Side-chain replacements in an antibody Fv against an S4 domain protein

The target is an RNA-binding S4 domain-containing protein from Bacteroidota, or possibly one domain of it. The modelled site spans helices and loops and includes basic, acidic and nonpolar side chains.

Target sequence: MDKLRVDKWLWSVRIFKTRTLATNNCKKGNIKINGEKAKASANISVGDEIGVHKNGFNLVFKVQKLIAKRVGAPLAVECYEDHTSEEELNKFNDWFIGKARPEIREKGAGRPTKKERRTLEDFKDGFID

Starting antibody Fv: VH: EVQLVQSGAEVKKPGSSVKVSCKASGGSLSLYEVSWVRQAPGQGLEWMGVILASAGLKNYAQKFQGRVTITADESTSTAYMELSSLRSEDTAVYYCARTSEEEEDDFFEYWGQGTLVTVSS VL: NFMLTQPHSVSESPGKTVTISCTRSSGNIGNFFVQWYQQRPGSAPTTVIYEDSKRLSGVPDRFSGSIDSSSNSASLTISGLKTEDEADYYCQSDSIGGKDLVFGGGTKLTVL

Predicted complex (target, then binder):
């Protein structure tokens, strides 16, 4: 398989729960292929970077495998790599720090702790499905 | 209508390997996700890994990484799970399970009858 | 990397209602689907509930599933309890990072 519609891929790898949600997010301009806004029918290939604007965050996934059917979460994560910029990860971390209780956080501002990275991973997993 | 039939019980010595088969009737197995789940005597269920053979995709539970190999043979509609370097704690019933035919549903709809593997010296 | 904690056992009389809890140790449970499986002694598991609250075809509607985000838990509720409901029940959900499927420790339901 050399190419696949971006909306179908987004659904297949569980970034969106339904095909309609994936298509609608393309129509809303929330999806980019290699930095450019993409219509739902745009094709992607292995190695493309898919930008996903969701819940106020700009996540980036590098395509590792094209698959035209929806797969379970353990297989879905093998179809992409998380290439979200460090700037965007720091934006999430700053947002999360604002919600964390002060007594839990040590004074190491600017670099996420192991616990903060784990919380970000949990957020991304639920964001993806 | 789909039925998963597993190979018979096995008795193994520590340090050896076991290969359990799971044959599907009434359809292709390679087009669906097939997982392996084990259950030690008196214990709960433990997921071991999954294969989607038509897509060339596999993933193994972290606990079993390096000891488990899951494969499939499309010509016989059969999936296999091989567990190496067996220990007494690997004594369990091993189940294969296949996901639903509905693309949006990714739960284990069909289960094999289980294969008891006993590891003893 | 996470745990699903279930009570070890629950018991209740025929005709009554029982609830089996499944608490997730990390990550928001509402972000992941929860399945419930029934296993009678000597038998393979069978699916009762998938995707939090959907019943598999042929499962009686007295079985229901729900999610409580405030306690980070899922629940299986069986109303109108029958002696045939006596079994082990397992919840299941996804791991952090999506690489593992995780089962709860199981709950033995006794119908007295």

Residues are numbered sequentially along each chain, not by an antibody convention. All structures and effects here come from computed predictions, and none is measured. Each variant is compared with the parent sequence, meaning the best design up to that point.

Q: What does heavy-chain E103W do in CDR-H3?

A: It is computed to be unfavorable. A negative side chain gives way to a large aromatic one, but neither the starting design nor this variant is placed reliably on the target, so contacts cannot explain the result.

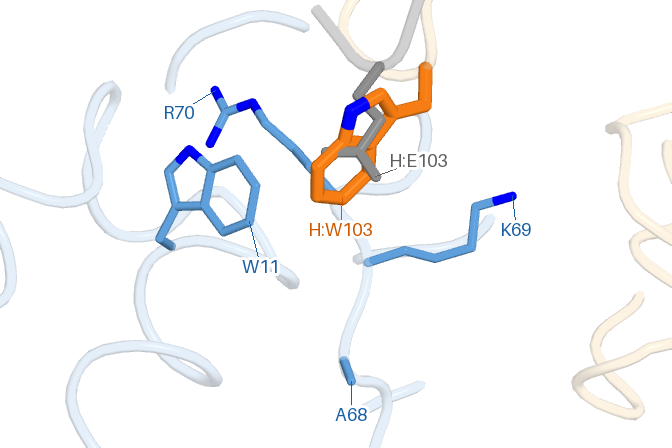
Heavy-chain E103W, with the old binder laid onto the new pose, showing the old side chain in gray, the new in orange, and target Trp11, Lys69 and Arg70 in blue. Each close-up shows one of several predicted models, with close polar atoms joined by dashes; a bond that most other predictions lack is treated as absent in the text.

Q: How does the same replacement fare next door, as heavy-chain E104W?

A: This variant is also computed to be unfavorable. The loop again trades charge for bulk, and its position against the target remains uncertain.

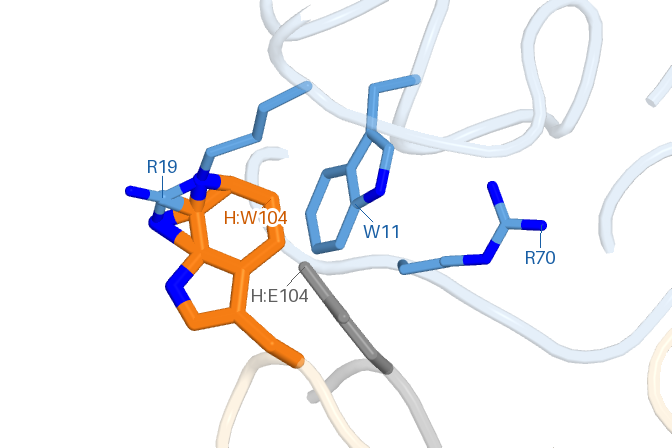
Heavy-chain E104W with target Trp11, Arg19 and Arg70.

Q: What about heavy-chain L57W, in CDR-H2?

A: The computed effect is unfavorable. Tryptophan is larger and more rigid than leucine, but without a dependable pose there is no telling whether size is the cause.

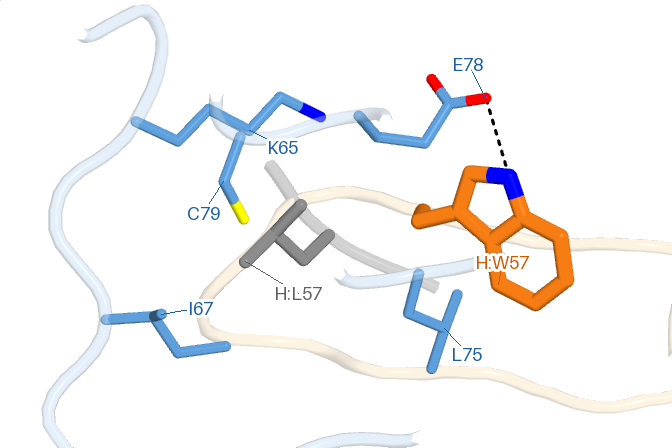
Heavy-chain L57W with target Lys65, Ile67, Leu75 and Glu78.

Q: How does heavy-chain L52I, also in CDR-H2, compare?

A: It is computed to be unfavorable. Isoleucine keeps the size of leucine and moves the branch closer to the backbone. Neither version has contacts certain enough to interpret.

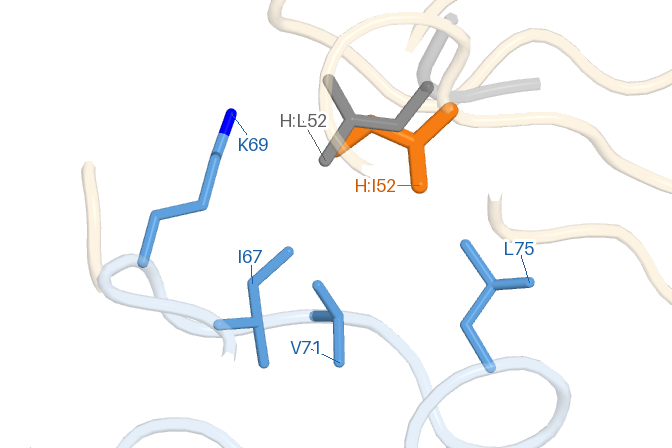
Heavy-chain L52I with target Ile67, Val71 and Leu75.

Q: What follows from light-chain I96K, in CDR-L3?

A: Lysine here is computed to be unfavorable, and the starting design remains the parent sequence. A nonpolar side chain becomes a flexible, positive one, with the binding arrangement still unresolved.

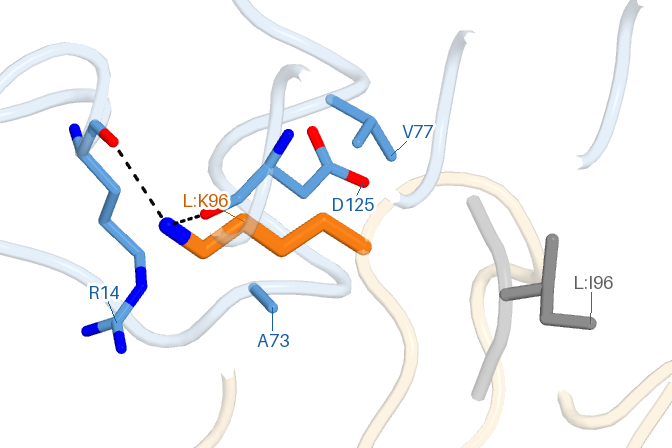
Light-chain I96K, with the old binder laid onto the new pose, alongside target Arg14, Ala73, Val77 and Asp125.

Q: What does heavy-chain D106Y do in CDR-H3?

A: It is computed to be strongly favorable, and the variant becomes the parent sequence. Where there was no reliable pose, Tyr106 now rests against target Val71 and Gly72. An aromatic ring plausibly suits this stretch better than aspartate, since it can cover the valine and the backbone at glycine without burying a charge.

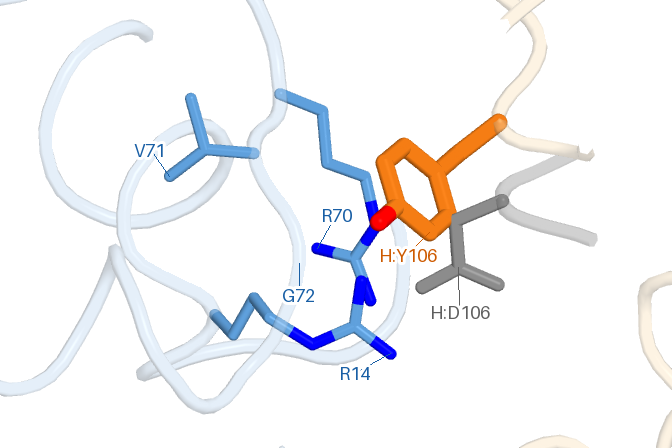
Heavy-chain D106Y with target Arg14, Arg70, Val71 and Gly72.

Q: How does light-chain F32D fare in CDR-L1?

A: The replacement is computed to be strongly favorable and is carried forward. Phe32 lies against target Asp125, whereas Asp32 forms salt bridges with target Arg14 and Arg70. Pairing a carboxylate with these neighboring positive charges probably accounts for much of the gain.

Contacts also appear elsewhere. Light-chain Arg24 forms a salt bridge with target Asp125, light-chain Ser26 hydrogen bonds to target Asp122, and light-chain Asp94 meets target Arg14.

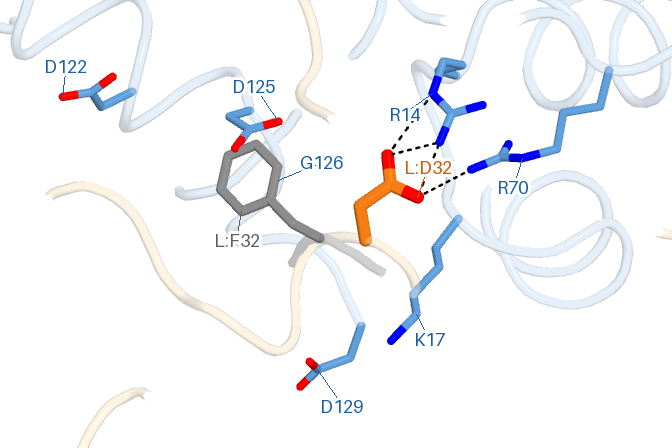
Light-chain F32D with target Arg14, Arg70, Asp122 and Asp125.

Q: What is the effect of light-chain S95R, in CDR-L3?

A: It is computed to be about neutral, so the parent sequence keeps serine. Both side chains touch target Asp125, and arginine adds a salt bridge with target Glu121. However, light-chain Asp94 loses contact with target Arg14 and Gly72, and light-chain Ile96 with target Asp125. These losses may cancel the benefit of the new charge pair.

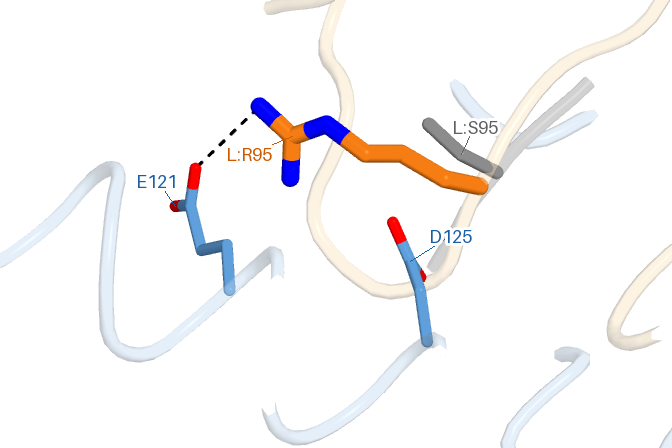
Light-chain S95R with target Glu121 and Asp125.

Q: What happens with heavy-chain Y106R, back in CDR-H3?

A: Arginine is computed to be unfavorable, and tyrosine stays. Arg106 still touches target Val71, but gives up Gly72 and brings a positive charge near target Arg14. Repulsion and poorer coverage of the loop are likely causes. Light-chain Asp94, Ile96 and Leu101 also part from target Gly72, Lys124 and Pro74, respectively.

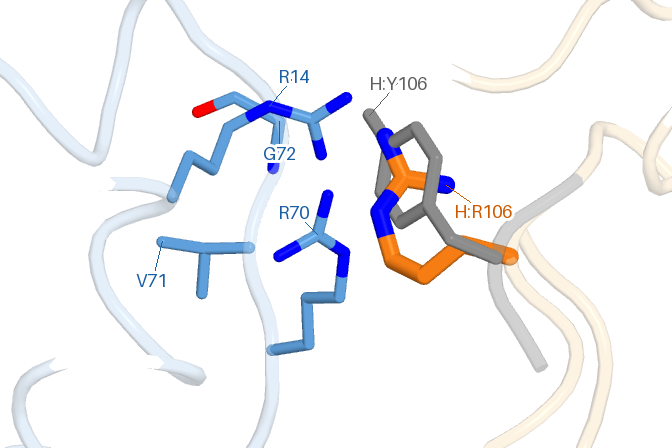
Heavy-chain Y106R with target Arg14, Arg70, Val71 and Gly72.

Q: How does heavy-chain E33M, in CDR-H1, compare?

A: Its computed effect is strongly unfavorable, and it is not kept. Methionine preserves the contacts that Glu33 makes with target Val71 and Leu75, but loses the hydrogen bond to the backbone of target Gly72. This suggests that the polar tip of glutamate helps position the antibody, even among nonpolar neighbors.

Salt bridges from heavy-chain Glu104 to target Arg19 and from light-chain Arg24 to target Asp125 disappear too, as does the contact between light-chain Leu101 and target Pro74.

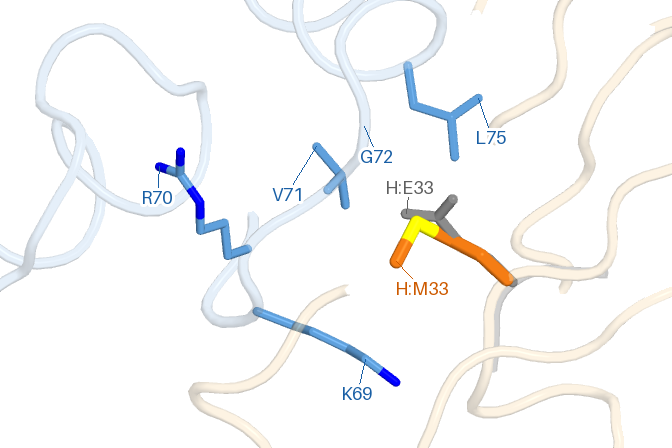
Heavy-chain E33M with target Val71, Gly72 and Leu75.

Q: What does light-chain S95G do in CDR-L3?

A: The computed result is roughly neutral, leaving the parent sequence unchanged. Serine sits against target Asp125, while glycine only grazes it and target Ala73. Light-chain Asn28 gains contact with target Gly126, but heavy-chain Glu104 loses its salt bridge with target Arg19, and light-chain Asp94 and Ile96 leave target Gly72 and Lys124. With arginine and glycine both tolerated, the side chain at position 95 seems to matter little.

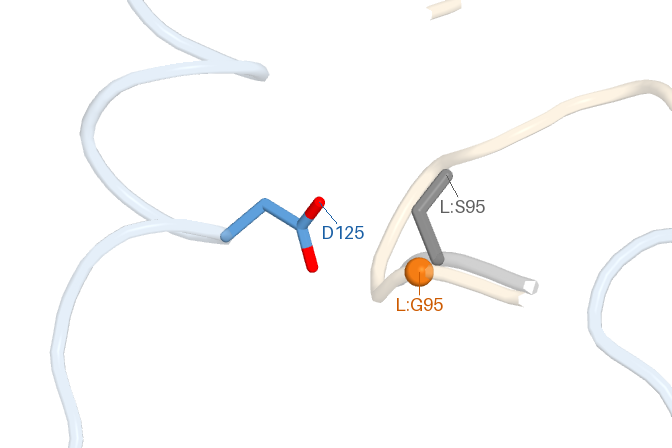
Light-chain S95G with target Asp125.

Q: What about light-chain N31Q, in CDR-L1?

A: This variant is computed to be about neutral and is not adopted. Asn31 touches target Asp125 and Gly126 and hydrogen bonds to the Gly126 backbone. The longer glutamine keeps only the Asp125 contact, and light-chain Asp94 loses touch with target Gly72. This particular backbone hydrogen bond appears dispensable.

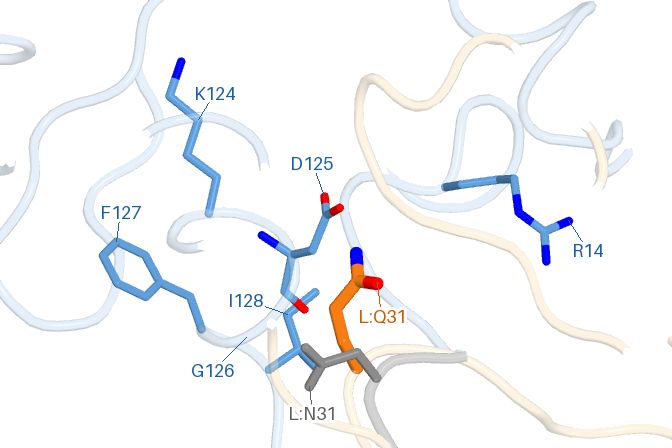
Light-chain N31Q with target Arg14, Asp125 and Gly126.

Q: How does light-chain G98D fare in CDR-L3?

A: It is computed to be favorable and joins the parent sequence. Gly98 lightly brushes target Ala73, Pro74 and Val77, whereas Asp98 has only marginal contact with target Arg118. Their opposite charges may attract, but no salt bridge is modelled.

Nearby, light-chain Ile96 settles against target Ala73 and Val77, while light-chain Asn28 gains a hydrogen bond to the backbone of target Gly126. Light-chain Arg24, Ser26 and Asp94 lose their links to target Asp125, Asp122 and Gly72, respectively. The benefit may come from this rearrangement, though the contacts do not single out a cause.

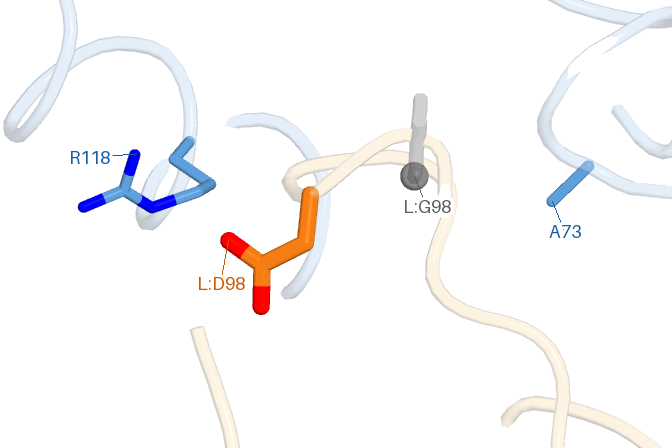
Light-chain G98D with target Ala73 and Arg118.

Q: What follows from light-chain S26R, in CDR-L1?

A: The replacement is computed to be roughly neutral, so serine stays. Ser26 has no consistent target contact in this parent sequence. Arg26 forms a salt bridge with target Asp122, but the hydrogen bond from light-chain Asn28 to target Gly126 is lost. The changes may offset each other, or the new pair may gain little over interacting with water.

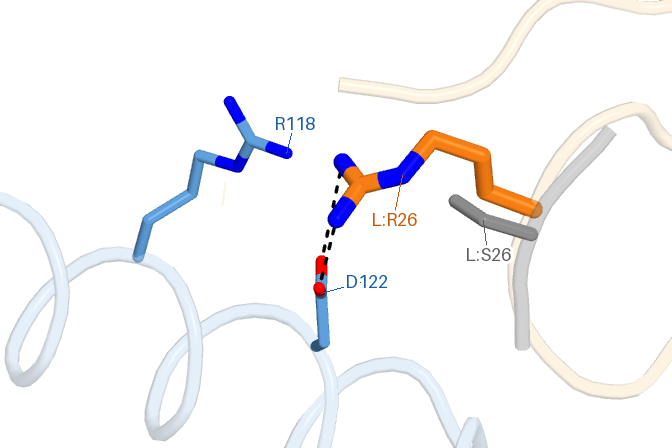
Light-chain S26R with target Arg118 and Asp122.

The best design in the series carries heavy-chain D106Y with light-chain F32D and G98D. Together they are computed to be strongly favorable relative to the start.

Final antibody Fv: VH: EVQLVQSGAEVKKPGSSVKVSCKASGGSLSLYEVSWVRQAPGQGLEWMGVILASAGLKNYAQKFQGRVTITADESTSTAYMELSSLRSEDTAVYYCARTSEEEEDYFFEYWGQGTLVTVSS VL: NFMLTQPHSVSESPGKTVTISCTRSSGNIGNDFVQWYQQRPGSAPTTVIYEDSKRLSGVPDRFSGSIDSSSNSASLTISGLKTEDEADYYCQSDSIGDKDLVFGGGTKLTVL

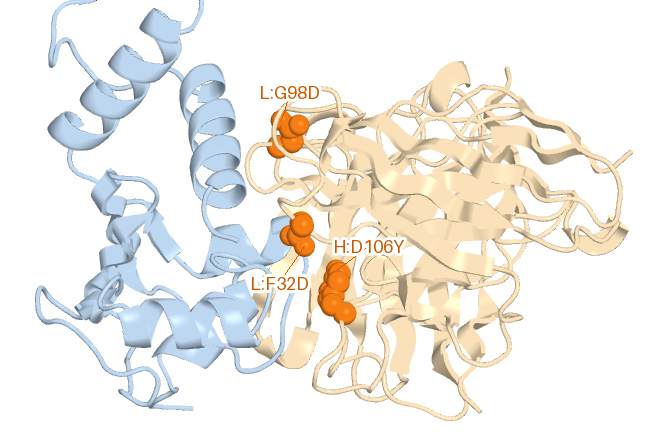
The whole final complex, with the target in pale blue, the binder in pale orange and side chains that differ from the start as orange spheres.

The predictions favor a binder that covers the target from Val71 to Leu75 while hydrogen bonding to its backbone. Tyrosine at heavy-chain 106 and glutamate at heavy-chain 33 do both in the final model, each bonding to target Gly72. Nonpolar side chains complete the cover: heavy-chain Val50, Leu52 and Leu57 on target Leu75, heavy-chain Trp47 and light-chain Leu101 on target Pro74, and light-chain Ile96 on target Ala73 and Val77.

They also favor acidic side chains facing the target's basic ones, above all aspartate at light-chain 32 beside target Arg14 and Arg70. Aspartate at light-chain 98 brings a smaller, perhaps indirect benefit. In the final model, heavy-chain Glu103 pairs with target Lys8, and light-chain Asp52 and Asp94 with target Lys17 and Arg14.

The predictions argue against either aspartate or arginine at heavy-chain 106, and against losing the hydrogen-bonding tip at heavy-chain 33. Tryptophan at heavy-chain 57, 103 or 104, isoleucine at heavy-chain 52 and lysine at light-chain 96 are also disfavored, though only tested without a reliable pose. Adding arginine to pair with target Glu121 or Asp122 brings no clear predicted gain.